# Shaping a Nanobody Against a BppU Domain Protein

The target is a BppU N-terminal domain-containing protein from Mesorhizobium, possibly just one domain of the full protein. Its site is a face of β-strands and nearby loops, where nonpolar side chains lie beside polar and charged ones.

Target sequence: MTCVVYVDNTNLIEVVGLKSAIEGSFVNDADVSVTVKDAEGTNVSGQTWPATLTYVTASEGNYRGIIEDDVALTAGTTYYAHIDANAGANRIGHWEFAFVARTRRAT

Starting binder, a nanobody (VHH) of 117 residues: EVQLVESGGGLVQPGGSLRLSCAASGGNFSYALIGWFRQAPGKEREFVAAIFWHNGKAAYADSVKGRFTISADNSKNTAYLQMNSLKPEDTAVYYCAKYDGMEPSDWGQGTLVTVSS

Here is the predicted structure of the unmutated complex.
Amino acid sequence: MTCVVYVDNTNLIEVVGLKSAIEGSFVNDADVSVTVKDAEGTNVSGQTWPATLTYVTASEGNYRGIIEDDVALTAGTTYYAHIDANAGANRIGHWEFAFVARTRRAT
Amino acid sequence: EVQLVESGGGLVQPGGSLRLSCAASGGNFSYALIGWFRQAPGKEREFVAAIFWHNGKAAYADSVKGRFTISADNSKNTAYLQMNSLKPEDTAVYYCAKYDGMEPSDWGQGTLVTVSS
Repeated sequence: MTCVVYVDNTNLIEVVGLKSAIEGSFVNDADVSVTVKDAEGTNVSGQTWPATLTYVTASEGNYRGIIEDDVALTAGTTYYAHIDANAGANRIGHWEFAFVARTRRAT
Repeated sequence: EVQLVESGGGLVQPGGSLRLSCAASGGNFSYALIGWFRQAPGKEREFVAAIFWHNGKAAYADSVKGRFTISADNSKNTAYLQMNSLKPEDTAVYYCAKYDGMEPSDWGQGTLVTVSS
């Protein structure tokens, strides 16, 4: 698995198919958010965290948001995205995944 | 390896209070989602409450709202469930769990709460 986020670029971040394991149904009404942290657990500057992932209308559990182009990432450095989902009661979740910041080449 | 140990269970009269503890070890819990579940004899395990550790945001089952409060103490790596106004139907083995995605996946061994006069 390769997770890459580009320096000085707007990056799409998605949660796809958010599903309640207990109910077996897609969760279409969650508050979904992301926070990007460095390896020391400090929020990366250049964006307000947590950032909202917005439900994609008429989807089955899809949420979409951005990591803004002003976010202060250093190429070659590993960062951590923390994603929270909350639709109340037992329809809650937390993910953490690492990514490496890269520069985007024009050609 | 993540390990969770519950404590604080016991016998209490209706209307009484207990505080359960879930001591966590074997990982970083500062950004964890921790939940409490309970299971009465002959019944399925049910969600009680959960807390997002880093911001203290909590979710509760309707049956416990207003009576139970979940909290976390990062300095002790411990989550708490304060149970007030206890009723006989709250009698169960209480488990804590750490979430992985939408699934509680690392479970404690449980602590028994009995509410009886």

Numbering runs sequentially along each chain, with no antibody scheme. All structures and outcomes here come from computation, not laboratory measurement.

At the start, target I92 lies against binder L33 (CDR1), F47 (framework), F52 (CDR2), and Y99 and M102 (CDR3). Binder G101 shares a backbone hydrogen bond with target H94. Each candidate is made from the incumbent, the best design so far, and compared with it.

## CDR1 and the strand face

Q: What happens when the binder takes Y31F and L33Y in CDR1?

A: The predicted effect is strongly negative. In the incumbent, Y31 rests against target K37, H82 and H94, and L33 covers target I92, G93 and H94. The candidate cannot be placed reliably, so its contacts are unknown. Position 31 gives up only a hydroxyl, whereas a ring at 33 may disturb a close fit.

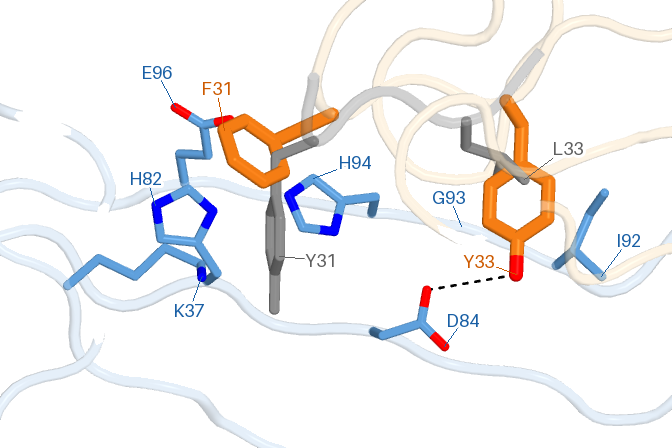
Y31F and L33Y near target K37, H82, I92 and H94, with old side chains gray, new ones orange and target residues blue. In every panel, a dashed line is a polar contact in that particular model; the text counts only contacts that most of the models share.

Q: How does Y31Q fare alongside K57G in CDR2?

A: The predicted effect is about neutral, and the incumbent stays. Q31 still meets target K37 and H82 and keeps the backbone hydrogen bond to H94, suggesting that the ring is dispensable. Binder position 57 makes no lasting contact as either lysine or glycine.

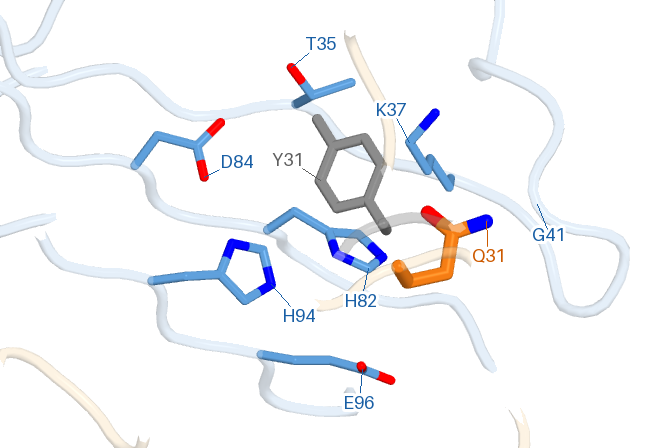
Y31Q beside target K37, H82 and H94.

## The three loops around the site

Q: What follows from F52W in CDR2 and G101D in CDR3?

A: A predicted loss. W52 keeps the phenylalanine's contacts with target D84, N86 and I92, reaches H94, and hydrogen-bonds to D84 and the G93 backbone. Binder D101 preserves the backbone bond to target H94, and binder H54 and M102 gain packing. These richer contacts do not explain the result.

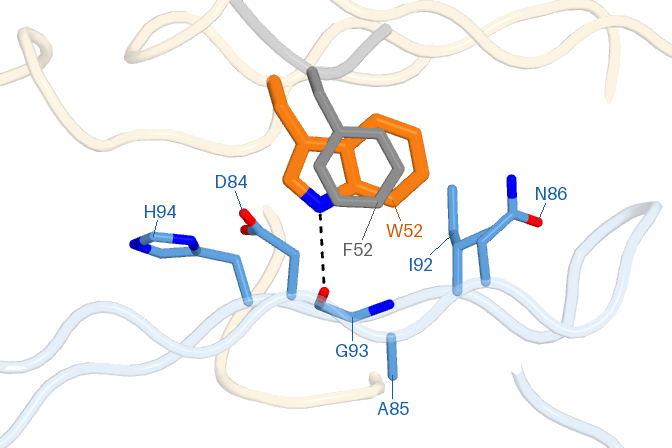
F52W among target D84, N86, I92, G93 and H94.

Q: How does a candidate with A32S, W53M, Y99F and M102D compare?

A: It is less likely to bind, by the model. Binder positions 32 and 53 still make no steady contact, and F99 stays against target I92. M102 lies against target L18, R91, I92 and W95, whereas D102 keeps only W95 and adds a hydrogen bond to the target A21 backbone. A charge may be costly beside this largely nonpolar patch, though that change is not isolated.

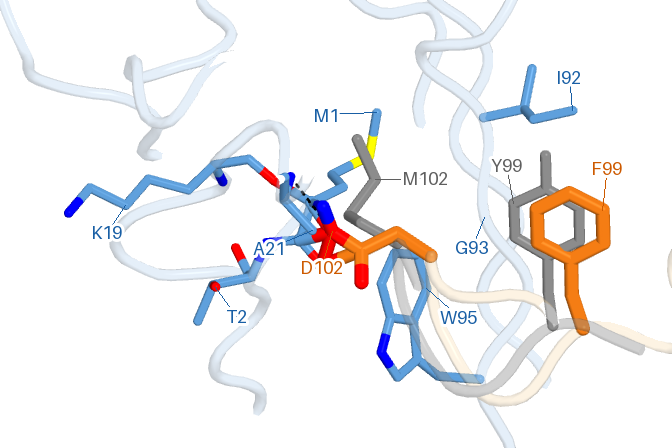
M102D and Y99F near target A21, I92 and W95.

Q: What do H54Y in CDR2 and E103L in CDR3 do together?

A: They are computed to be unfavorable. In the incumbent, H54 grazes target D84 and E103 leans on target A21. One change adds bulk and the other removes a charge, but without a dependable model of the complex neither can be singled out.

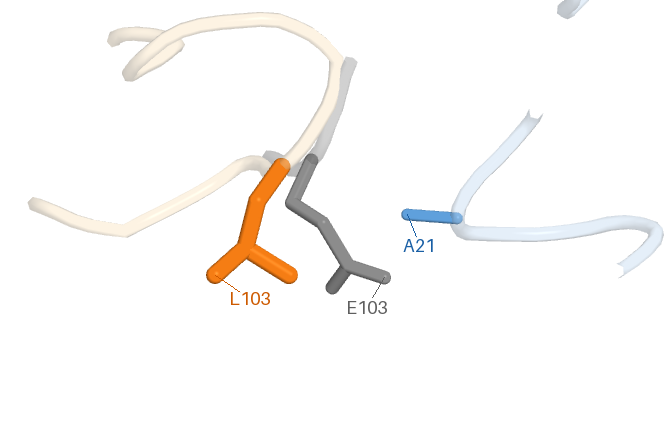
E103L next to target A21.

Q: What is the effect of Y31V with L33T?

A: The pair is expected to reduce affinity. Shorter, β-branched side chains replace those meeting target K37 and H82 and the stretch from I92 to H94. The new contacts are uncertain, but the more polar threonine may cover that stretch less well than leucine.

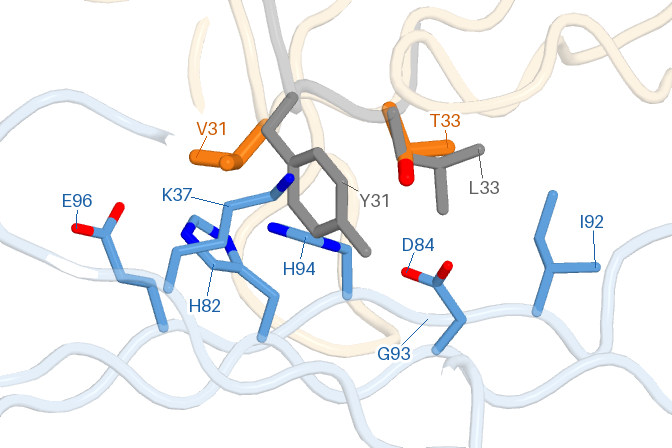
Y31V and L33T, laid onto the incumbent's pose, near target K37, H82, I92 and H94.

Q: How do Y99V and M102K in CDR3 turn out?

A: They bring a large predicted loss. Both original residues contact target I92, and the candidate has no trustworthy placement. Plausibly, valine lacks the ring's reach, while lysine brings a charge toward target L18 and W95 and the like-charged R91.

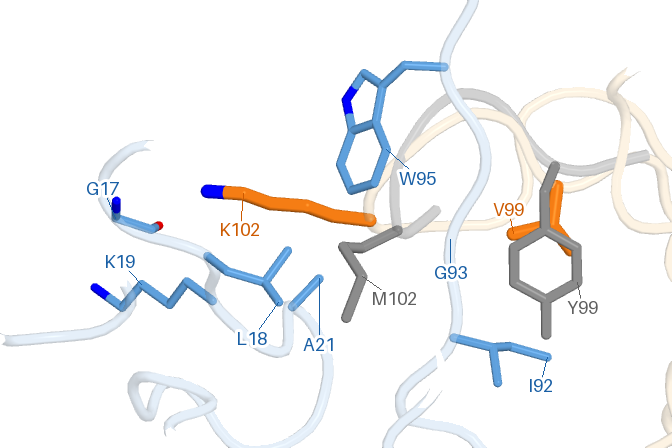
M102K and Y99V, laid onto the incumbent's pose, near target L18, I92 and W95.

Q: What comes of pairing K57Q with G101F?

A: The predicted effect is negative. Binder K57 has no steady partner, while G101 bonds to target H94 backbone to backbone. A large side chain might hinder that close approach, though the candidate's position is too uncertain to tell.

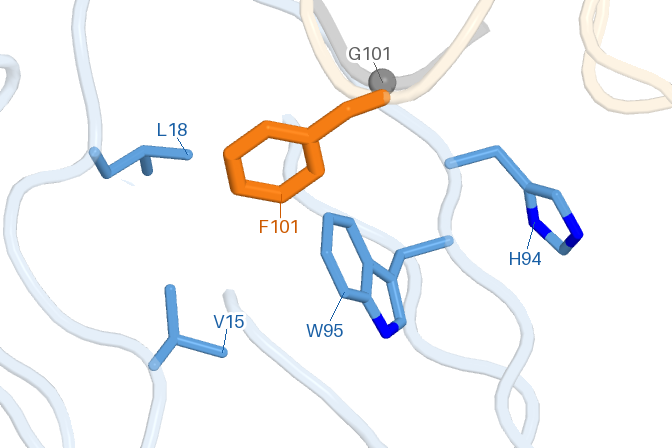
G101F near target L18, H94 and W95.

Q: Where do N28T, A32S, Y99F and M102D leave the binder?

A: Less likely to bind, by the model. N28 and A32 in CDR1 have no lasting contacts to give up, whereas Y99 and M102 both meet target I92. No reliable arrangement emerges. A32S, Y99F and M102D have now lost together twice, which casts suspicion on the group without separating its members.

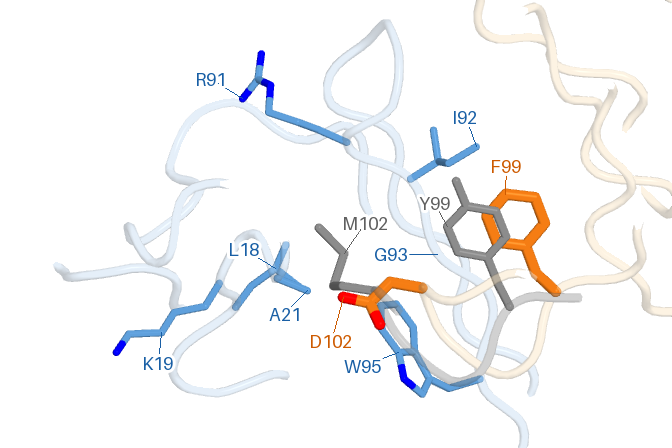
M102D and Y99F with target L18, R91, I92 and W95.

Q: What results from L33Y combined with E103L?

A: This pair is computed to be strongly unfavorable. It alters the binder's contacts with target I92 to H94 and with A21, and what replaces them is unresolved. Both candidates with L33Y so far show large losses, hinting that tyrosine fits poorly there.

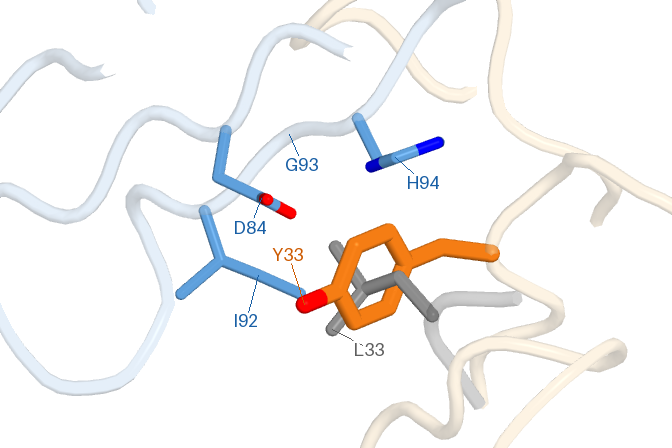
L33Y against target I92, G93 and H94.

## The surface from target D84 to I92

Q: How does the binder respond to A32G in CDR1 and H54N in CDR2?

A: With a predicted gain, and both changes enter the incumbent. Where H54 only skims target D84, N54 hydrogen-bonds to K37 and D84. An amide can both accept and donate hydrogen bonds, which plausibly suits this lysine and aspartate.

Binder G32 now brushes target H94, and binder F52 reaches target A85, while Y31 loses its target contacts. The interface seems to shift, and either change could contribute.

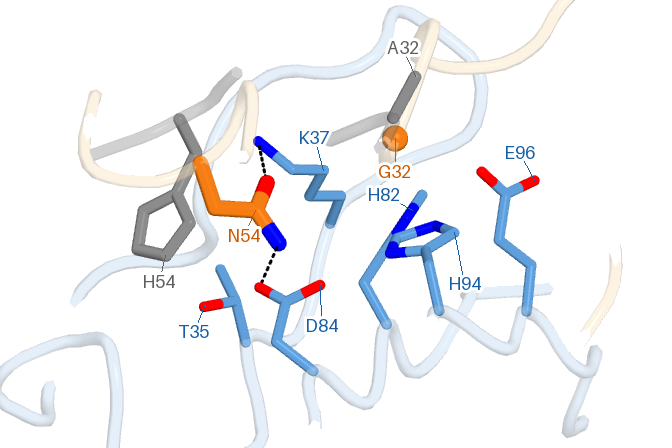
H54N and A32G near target K37, D84 and H94, with the old binder laid onto the new pose.

Q: What do A50M in CDR2 and Y99M in CDR3 bring?

A: A large predicted loss. In the incumbent, A50 just reaches target I92 and Y99 sits against it. The methionines cannot be located with confidence. A flexible chain at 99 may be a poor substitute for a rigid ring, even though it is nonpolar.

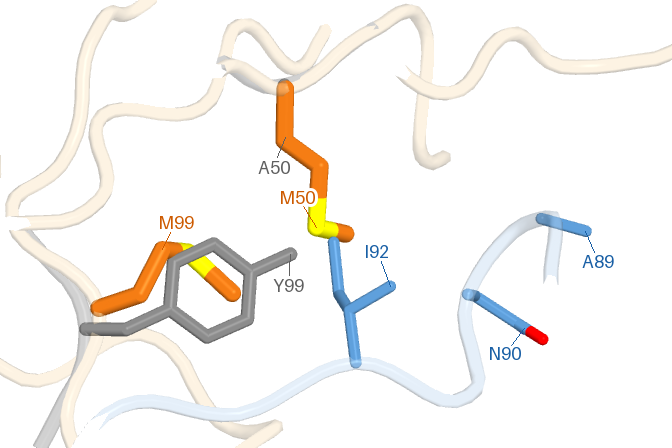
A50M and Y99M, laid onto the incumbent's pose, near target A89, N90 and I92.

Q: How do L33Y, A50S, A59L and G101F fare as a set?

A: They are expected to reduce affinity sharply. Binder L33, A50 and A59 all border target I92, with A59 of CDR2 also meeting target A89, and G101 supplies the backbone bond. The new geometry is unclear. L33Y and G101F both appear in earlier losses, so little can be inferred about the other two.

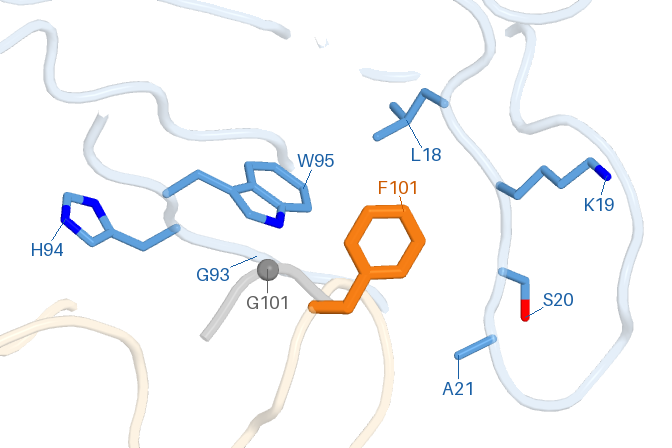
G101F beside target L18, A21, H94 and W95.

Q: What happens with Y31L, A50W, D100S and M102G?

A: The predicted effect is positive, and all four are carried forward. Unlike the small alanine, W50 lies firmly against target I92, and it hydrogen-bonds to the A89 backbone. Tryptophan offers both a broad nonpolar face and a donor NH. Binder position 31 stays disengaged, and position 100 still only grazes target H94.

G102 keeps just faint contact where methionine was well seated, and binder F47 lets go of target A89, N90 and I92. Meanwhile, binder N28 gains a hydrogen bond to target E96, and N54 gains one to target H82, along with contact at T35. W50 may take over from F47, but the credit belongs to the set.

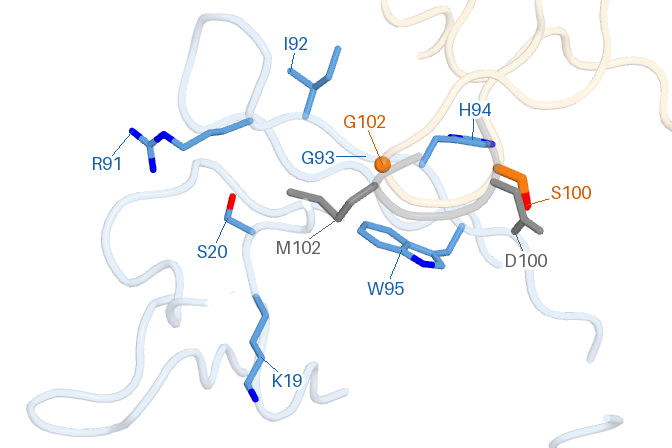
M102G and D100S near target I92, G93, H94 and W95.

Q: What is the effect of F29S in CDR1 together with the reversal W50A?

A: Predicted binding is about unchanged, so the incumbent keeps F29 and W50. S29 loses contact with target E40, and A50 gives up the A89 hydrogen bond and most contact with I92. Binder N28 and K98 release target E96, and N54 leaves target T35. However, binder F47 returns to target A89, N90 and I92, which suggests that either aromatic residue can cover this patch.

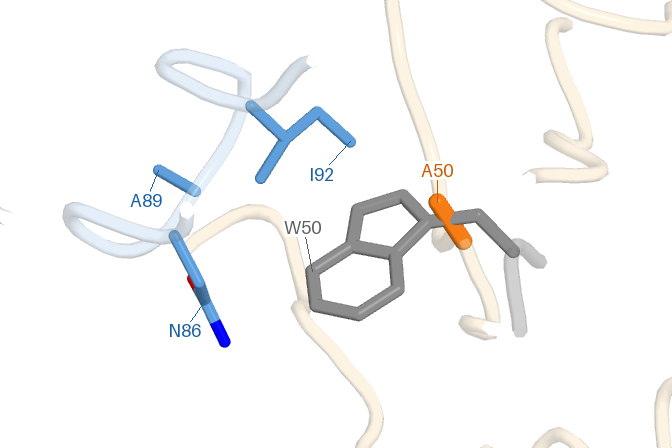
W50A beside target N86, A89 and I92.

## The center and the rim

Q: How does S30V in CDR1 turn out with F52S in CDR2?

A: The candidate is far less likely to bind, by the model. In the incumbent, S30 meets target K37 and F52 spreads across target D84, N86 and I92. No convincing complex is predicted. Serine probably cannot replace the ring's surface, although valine beside a lysine may also contribute.

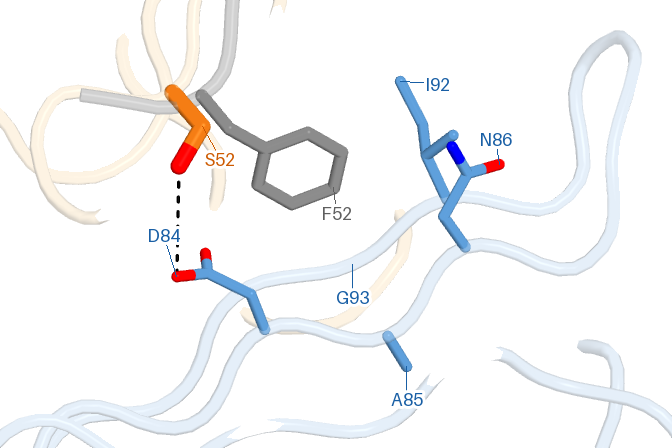
F52S with target D84, N86 and I92.

Q: What follows from L33H and Y99L?

A: A strongly negative predicted effect. Both original side chains press against target I92, and their replacements have no reliable position. Histidine adds polarity at 33 and leucine removes the flat ring at 99, so either could spoil the cover over that isoleucine.

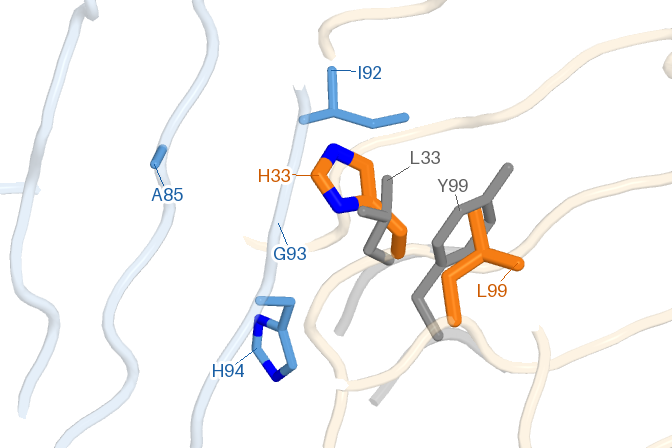
L33H and Y99L, laid onto the incumbent's pose, near target I92, G93 and H94.

Q: What comes of N28T in CDR1 with W53M in CDR2?

A: The pair is computed to be favorable and joins the incumbent. T28 trades the hydrogen bond to target E96 for glancing contact with A39 and E40. Binder position 53 has no steady partner before or after. The contacts leave this gain unexplained.

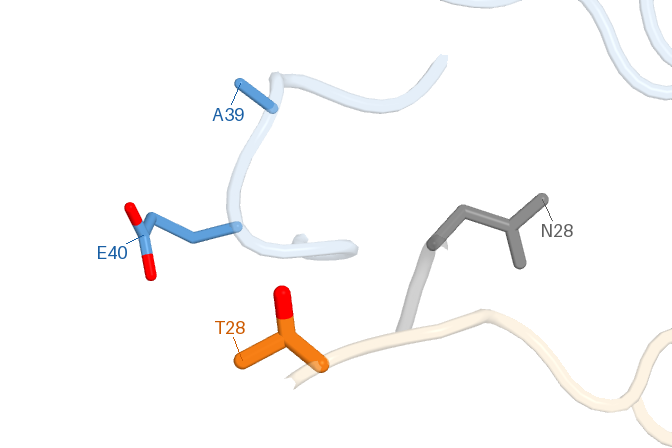
N28T near target A39 and E40, with the old binder laid onto the new pose.

Q: How does a candidate with L33A and Y99M compare?

A: It shows a large predicted loss. Alanine removes most of the side chain lying over target I92, G93 and H94, and methionine replaces the ring beside I92. The resulting contacts cannot be established, but thinner packing there is a reasonable inference.

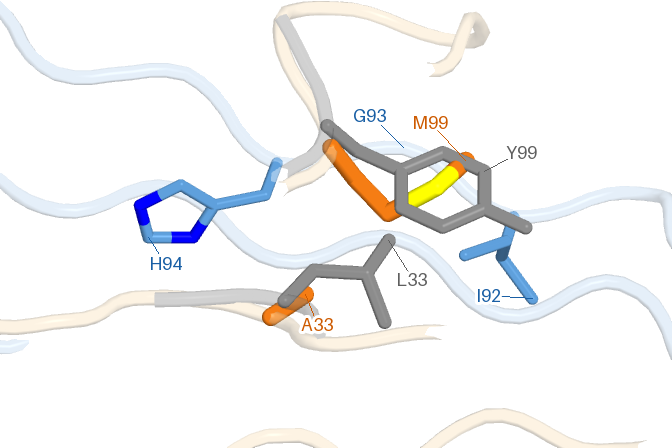
L33A and Y99M beside target I92, G93 and H94.

## The whole interface

The best design overall carries N28T, Y31L, A32G, A50W, W53M, H54N, D100S and M102G. It shows a large predicted gain over the start, and its interface is modelled with moderate confidence.

Final sequence: EVQLVESGGGLVQPGGSLRLSCAASGGTFSLGLIGWFRQAPGKEREFVAWIFMNNGKAAYADSVKGRFTISADNSKNTAYLQMNSLKPEDTAVYYCAKYSGGEPSDWGQGTLVTVSS

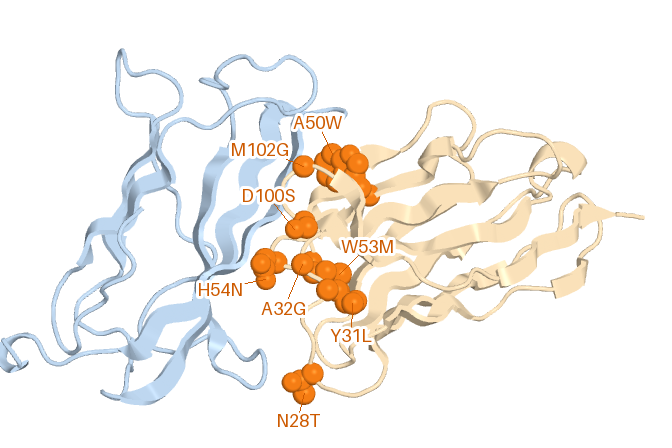
The final complex, with the target pale blue, the binder pale orange and side chains that differ from the start as orange spheres.

The predictions favor nonpolar and aromatic cover around target I92, supplied by binder L33, F52 and Y99. Every candidate altering one of these loses, although none is changed alone. Near target A89, either binder W50 or binder F47 with alanine at 50 appears to serve.

On the polar side, the predictions favor a compact amide at binder position 54, where asparagine hydrogen-bonds to target K37, H82 and D84 and rests on T35. Glycine is preferred at 101, whose backbone pairs with target H94. Binder K98 adds a salt bridge to target E96, and binder N55 lies against target P50. Position 31 is more permissive, and 102 can shrink to glycine, at least with its accompanying changes.

The predictions argue against resizing L33 or making it polar, replacing the rings at 52 and 99, adding a side chain at 101, or placing a charge at 102. They favor keeping the fit around target I92 intact while adjusting the residues that border it.